Fitting a nanobody to the helices and strand edge of ParE

How can one binder satisfy a surface that mixes nonpolar side chains, charged groups and the backbone of a beta strand? The first need shelter from water, while the others need polar partners if they are buried. This is the problem posed by a site on the plasmid stabilization system protein ParE from Burkholderiales, and the binder here is a nanobody.

Target sequence: MAALQWYLSDGGPAVAARFGQAVEQATQLLASMPQLGTPSHASPTRGWPLKRFPFTLVYRVQGERLTVIAVAHQSREPGYWVGRG

Starting binder sequence: DVQLVESGGGLVQPGGSLRLSCAASGFTFSSSMMGWFRQAPGKEREFIGAINGNGRIIYYADSEQGRFTISRDNSKNTLYLQMNSLRPEDTAVYYCAKKRPGFTGTYSSRNYDYWGQGTLVTVSS

Predicted complex (target, then binder):
């Protein structure tokens, strides 16, 4: 959250709008095809890299629901979101 | 026209649970993204989570994953927040809110155009 908010604040309104569209498109796709993301060994989560942004969408599926657990900056250590959801 | 009414708040001991409800009217509830926020005394309003119109996509704040569960029942025009393992720092007024269309600003209160009056949750011995 903090790195994402810093990135969006630094990039200005146009970057924030395009980032929001990228997340929306990704979540719509993953809601229909939840197995497309890369699974994690350490948790029941999957990752989906956001094209043109340095973030990976970390999510899980519980029944028919897709839960976004983190929007993780790609330079951060994998797995820092373990225990959040 | 748009009306959001929270209920279910009250006094609860640490470790307890509460389920908050938000009754919605005056708009097409089933097509609207809805959010939960809270505001503790002297603090800024804090995002808890949001859920899209059909309930299939849920977003949570980093700080409250695992203890709180957002759900909705579109047949009853009602948004819910299930809160478990409550702690004294969860003491706040809890608000439901209706988001403007689109994902942009889902985590920011500025992008929610309608708000309930809030329901007070006090977690104390």
């Amino acid at each position: 959250m903090a790195a994402l908010q810093w990135y969006l604040s630094d990039g200005g309104p146009a970057v924030a709008a395009r980032f929001g569209q990228a997340v929306e498109q990704a979540t719509q796709l993953l809601a229909s095809m939840p197995q497309l993301g890369t699974p994690s060994h350490a948790s029941p989560t999957r990752g989906w890299p956001l094209k043109r942004f340095p973030f990976t969408l970390v999510y899980r599926v519980q029944g028919e629901r897709l839960t976004v657990i983190a929007v993780a900056h790609q330079s951060r250590e994998p797995g820092y979101w373990v225990g959040r959801g | 026209d748009v009306q959001l009414v929270e209920s279910g708040g009250g006094l609860v001991q640490p470790g307890g649970s509460l389920r908050l409800s938000c009754a919605a009217s005056g708009f097409t509830f089933s097509s609207s993204m809805m959010g939960w926020f809270r505001q503790a005394p002297g603090k800024e309003r804090e995002f808890i989570g949001a859920i899209n119109g059909n309930g299939r996509i849920i977003y949570y704040a980093d700080s409250e994953q695992g203890r709180f569960t957002i759900s909705r029942d579109n047949s009853k025009n009602t948004l819910y927040l299930q809160m478990n393992s409550l702690r004294p720092e969860d003491t706040a007024v809890y608000y439901c809110a209706k988001k403007r269309p689109g994902f942009t600003g889902t985590y920011s209160s500025r992008n929610y155009d309608y708000w309930g009056q809030g329901t007070l949750v006090t977690v104390s011995s």

All structures and binding effects below are computed, and only experiments could confirm them. Numbering is sequential along each chain and follows no antibody scheme. Every change is made in the binder, and each variant is compared with the reference, the best design so far, beginning with the starting sequence.

After a change of I to L at position 57, in CDR2, how well does this binder bind?

Prediction: Probably less well than before. I57 rests against T27 and A31 on a target helix, whereas the leucine variant cannot be placed reliably on the target. The two side chains are equal in size, so the position of the branch may matter. I57 stays.

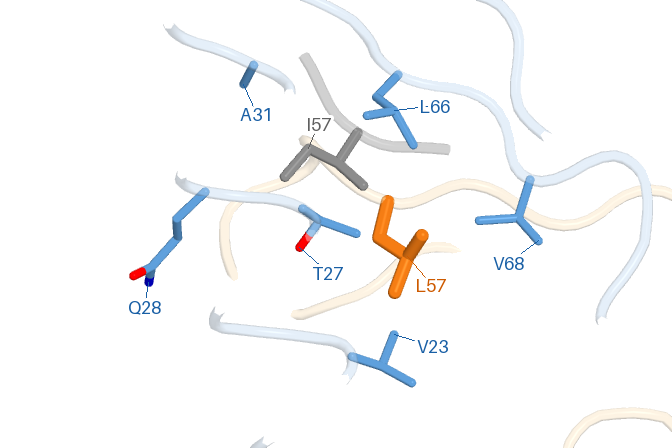
I to L at position 57, with the old side chain gray, the new one orange and target residues, including T27 and A31, blue. Each close-up shows one of several predicted models, with close polar atoms joined by dashes; the description keeps to bonds found in a majority of the models.

I need a binder at least as good as the reference. Does Y to V at position 107, in CDR3, clear that bar?

Prediction: No, it falls short. Y107 touches target M1, and with valine no dependable binding arrangement emerges. A short, branched side chain may be a poor substitute for a broad ring.

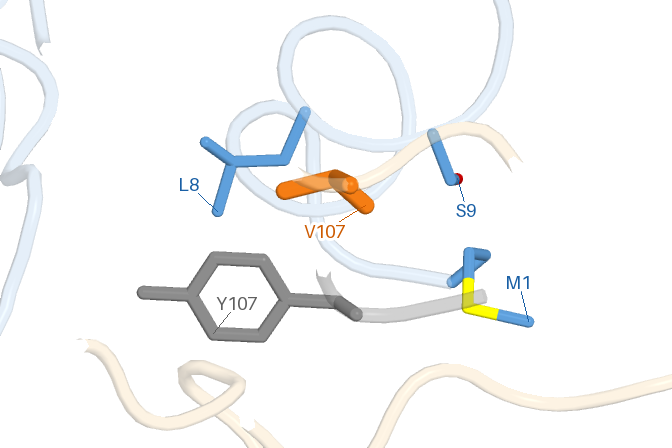
Y to V at position 107, with target M1, L8 and S9.

Would you keep or drop a variant with Y to F at position 107?

Prediction: Keep it; modelled binding improves. The binder shifts, and the ring trades target M1 for L4, G20, V23 and E24. The backbone of binder G105 also gains a hydrogen bond to target E24. Removing the hydroxyl may, in this version of the loop, help the ring settle among nonpolar groups. This variant becomes the reference.

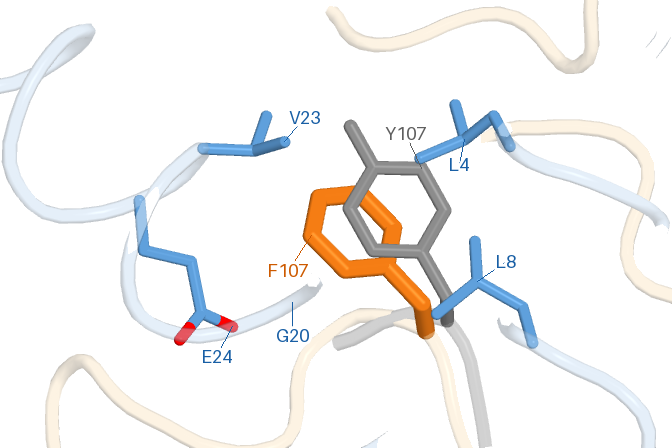
Y to F at position 107, with the old binder laid onto the new pose beside target L4, G20, V23 and E24.

With F107 in place, is I to L at position 57 likely to gain or lose affinity?

Prediction: Likely to lose a great deal. Isoleucine contacts target A31 in the reference, while leucine again leaves the complex without a convincing structure. The repeat suggests that nonpolar character alone is insufficient here.

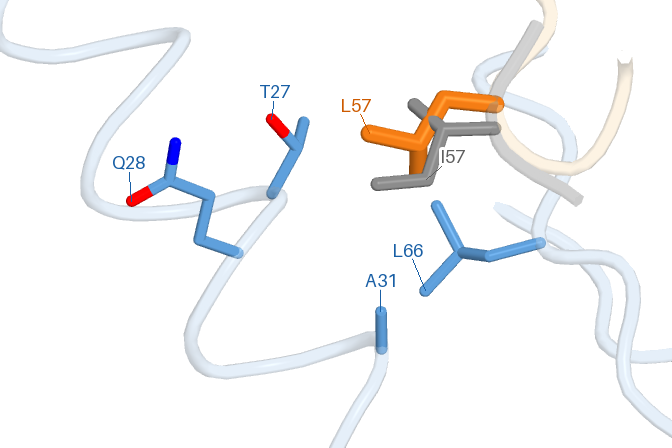
I to L at position 57, with target T27, Q28, A31 and L66.

How well does the binder bind after T to R at position 106, in CDR3?

Prediction: Probably far less well. T106 lies against target E24 and hydrogen bonds to it through both backbone and side chain. Arginine looks like a natural partner for glutamate, yet the variant finds no reliable placement. Its long side chain may not fit this part of the loop.

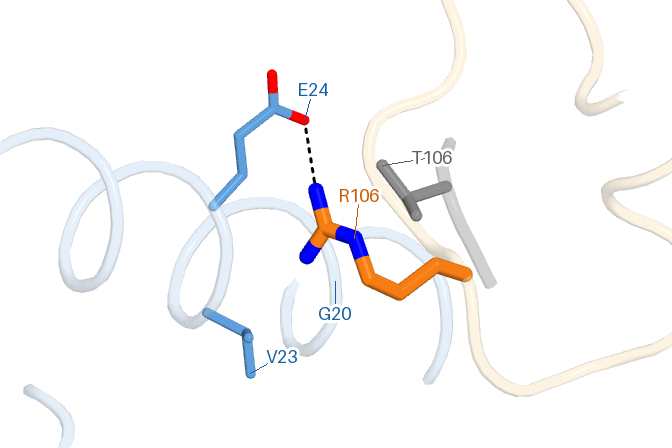
T to R at position 106, with target G20, V23 and E24.

Does a variant combining Y to F at position 59, in CDR2, with S to E at position 109, in CDR3, at least match the reference?

Prediction: No, it falls below it. F59 retains tyrosine's contacts with target T27 and V68 and adds V23, while neither residue at 109 engages the target steadily. The binder shifts, however, separating its I57 from target A31 and breaking the bond from its G105 to target E24. These losses may explain the decline, but neither change can be blamed alone.

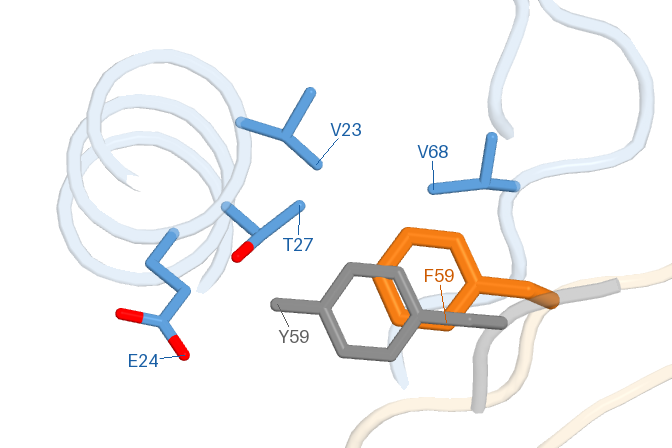
Y to F at position 59, with target V23, E24, T27 and V68.

Would you keep or drop I to F at position 58, in CDR2?

Prediction: Drop it; computed binding suffers badly. I58 lies against target R65 and T67, and its backbone hydrogen bonds to that of target L66 and V68, as neighbouring strands do in a sheet. Phenylalanine yields no trustworthy complex, perhaps because its bulk obstructs this close pairing.

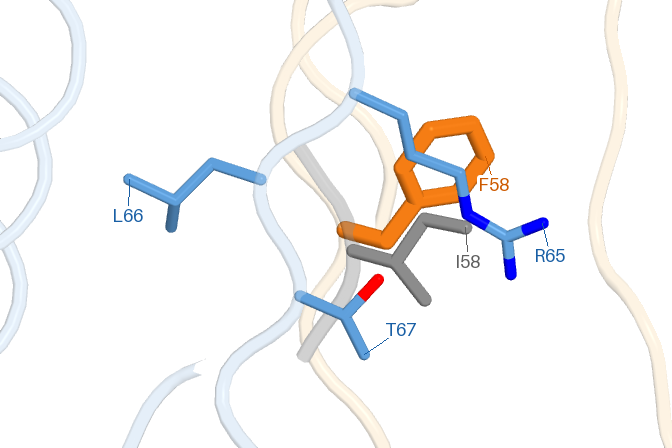
I to F at position 58, with target R65, L66 and T67.

Is affinity likely to rise or fall with G to A at position 55, in CDR2, together with T to P at position 106?

Prediction: Likely to rise. A55 preserves glycine's backbone hydrogen bond to target R65, while P106 gives up threonine's contacts with target E24. Elsewhere, binder Y59 gains contact with target V23 and a hydrogen bond to T27, and binder T104 bonds to the backbone of target A17. Proline may hold the loop in a useful shape, though its effect cannot be separated from alanine's. Both changes enter the reference.

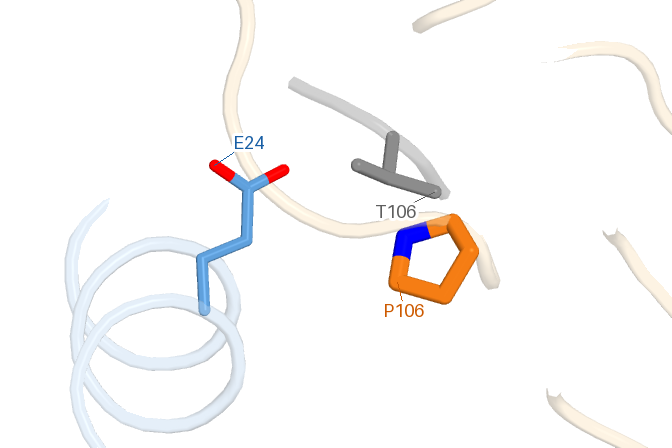
T to P at position 106, with target E24.

After I to P at position 57 and I to V at position 58, how well does the binder bind?

Prediction: Probably much less well. In the reference, I57 touches target T27, and I58 touches target R65 while pairing with the backbone of L66 and V68. The variant has no well-defined placement. Proline often distorts strands and valine offers less surface, so either or both could be responsible.

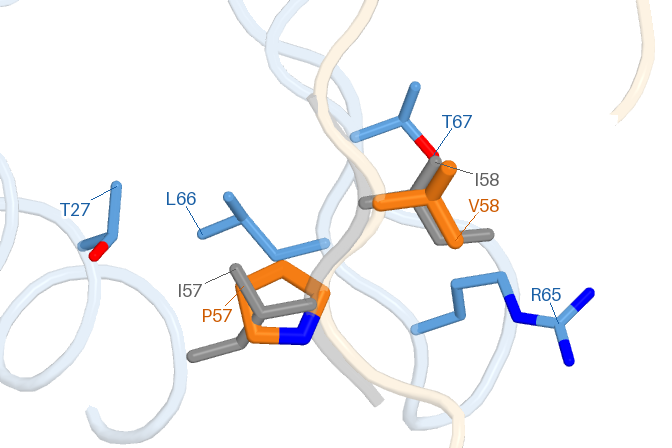
I to P at position 57 and I to V at position 58, laid onto the earlier design's pose beside target T27, R65, L66 and T67.

Does G to L at position 105, in CDR3, clear the bar set by the reference?

Prediction: No, it misses. Glycine's backbone hydrogen bond to target E24 gives way to leucine contacts with target L8, F19, G20 and V23. The binder moves, its R56 loses a salt bridge to target E64, and its Y59 leaves target T27. The added nonpolar contact seems not to repay what it displaces.

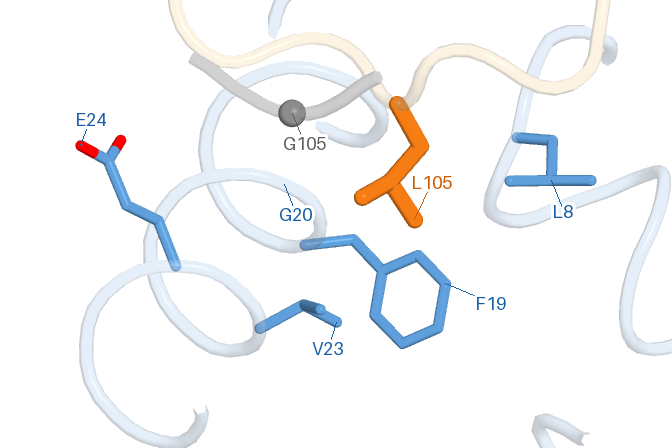
G to L at position 105, with target L8, F19, G20, V23 and E24.

Should a variant with F to I at position 107 be kept or dropped?

Prediction: Drop it; binding is expected to weaken. Phenylalanine reaches target L4, F19, V23 and V71, whereas isoleucine only grazes F19. Binder T104 also loses its bonds to the backbone of target A17 and Q21. Spanning this nonpolar patch apparently takes a ring.

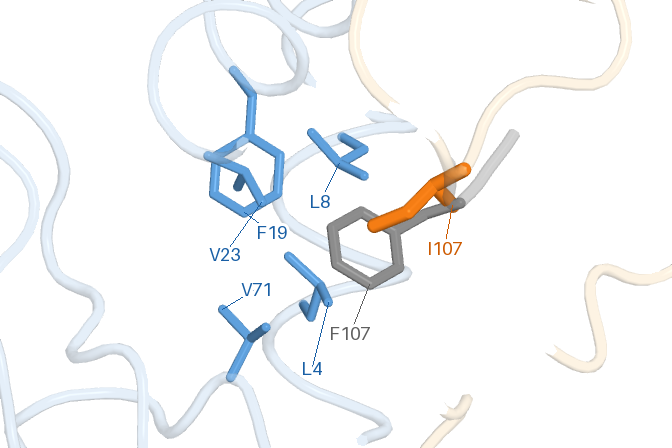
F to I at position 107, with target L4, F19, V23 and V71.

Is T to P at position 104, in CDR3, likely to gain or lose affinity?

Prediction: Likely to gain. Threonine's hydrogen bonds to the backbone of target A17 and Q21 disappear, but proline sits against target A17, G20, Q21 and E24. Its compact ring may suit the helix surface left open by G20, while also stiffening the loop. P104 joins the reference.

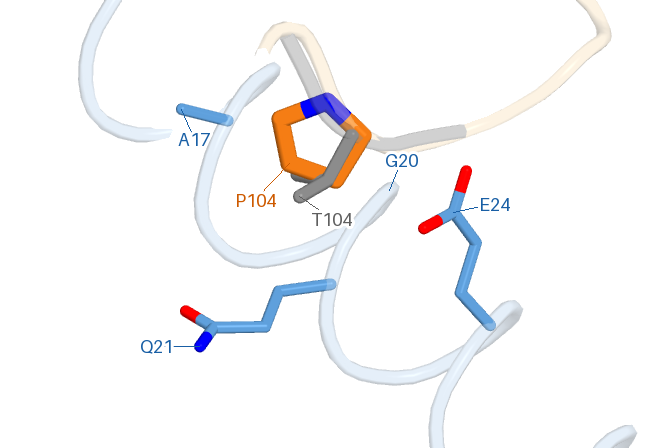
T to P at position 104, with target A17, G20, Q21 and E24.

How well does this binder bind after F to Y at position 107?

Prediction: Probably better than before. Both rings touch target L8, V23 and V71, so the contacts do not explain the gain. The earlier preference for phenylalanine is reversed, possibly because the loop now carries two prolines and presents the ring differently. Y107 is carried forward.

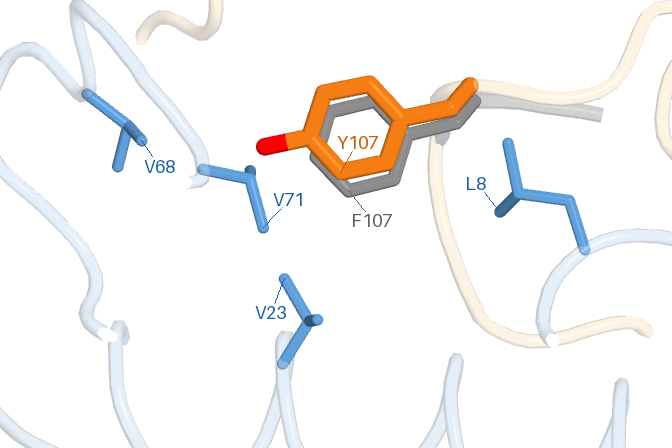
F to Y at position 107, with target L8, V23, V68 and V71.

I need to equal or beat the reference. Does P to G at position 104 do so?

Prediction: No, it comes up short. Proline fits against target G20 and Q21, while glycine only brushes that stretch of helix. Lost surface and added flexibility are both plausible costs.

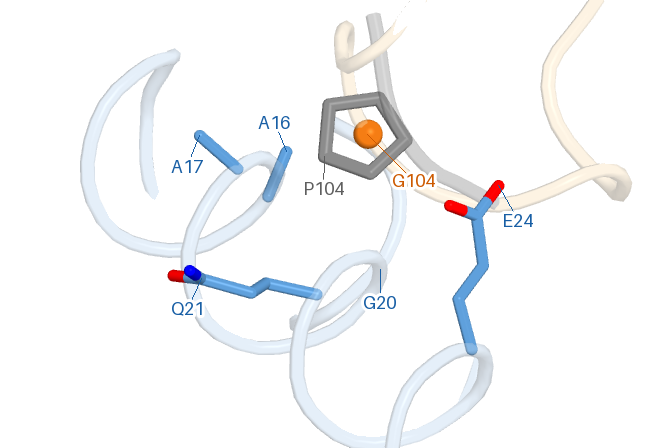
P to G at position 104, with target A17, G20, Q21 and E24.

Would you keep or drop I to Y at position 57?

Prediction: Drop it; modelled binding suffers. Tyrosine retains isoleucine's contacts with target T27, Q28 and A31 and adds L66. However, binder K99 loses its salt bridge to target E24, and binder D62 switches a hydrogen bond from the backbone of target V71 to that of M1. Accommodating the larger ring may disturb distant parts of the interface.

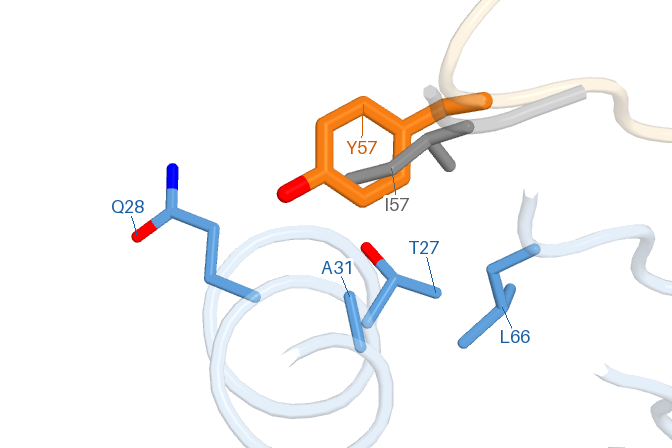
I to Y at position 57, with target T27, Q28, A31 and L66.

Is Y to P at position 107 likely to raise or lower affinity?

Prediction: Likely to lower it sharply. Tyrosine covers target L8, V23 and V71, but the proline variant has no credible bound arrangement. Proline lacks the aromatic ring's reach and may overconstrain the backbone next to binder P106.

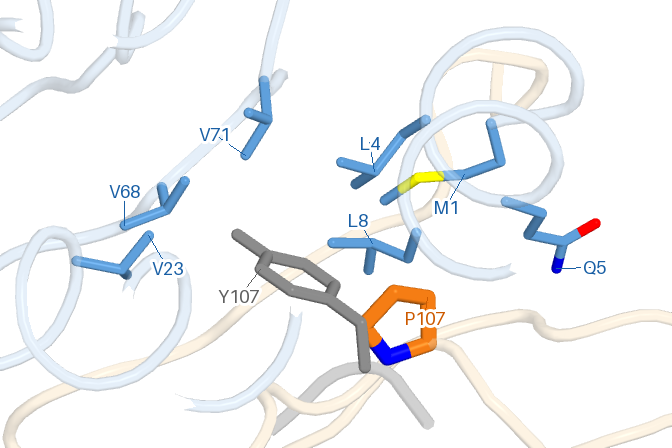
Y to P at position 107, with target residues including L8, V23 and V71.

The best design overall carries G to A at position 55 and T to P at positions 104 and 106, with tyrosine back at 107. It is predicted to bind far better than the start, and its interface is modelled with confidence.

Final binder sequence: DVQLVESGGGLVQPGGSLRLSCAASGFTFSSSMMGWFRQAPGKEREFIGAINGNARIIYYADSEQGRFTISRDNSKNTLYLQMNSLRPEDTAVYYCAKKRPGFPGPYSSRNYDYWGQGTLVTVSS

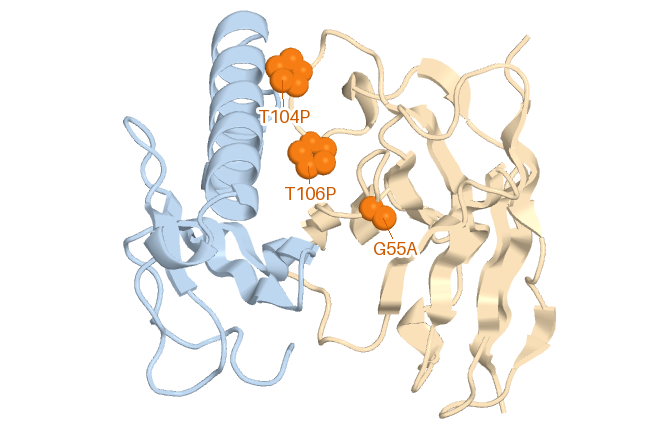
The whole final complex, with the target pale blue, the binder pale orange and the side chains that differ from the start as orange spheres.

What does this target want from a binder? The predictions favor a strand in which binder R56, I58 and Y60 pair with the backbone of target L66 and V68. Isoleucine is preferred at 57 and 58 among the residues tried, and Y59 bridges the target's helix and strand. Polar contacts surround this core: binder R56 and K99 form salt bridges with target E64 and E24 respectively, and binder D62 hydrogen bonds with target V71, Y80 and R84.

In CDR3, the predictions favor proline at 104 against the helix, glycine at 105 bonding to target E24, and an aromatic ring at 107, with tyrosine preferred in the final loop. Proline at 106 is supported only together with alanine at 55. The predictions argue against leucine or tyrosine at 57, added bulk at 58 or 105, glycine at 104, arginine at 106, and smaller nonaromatic side chains at 107.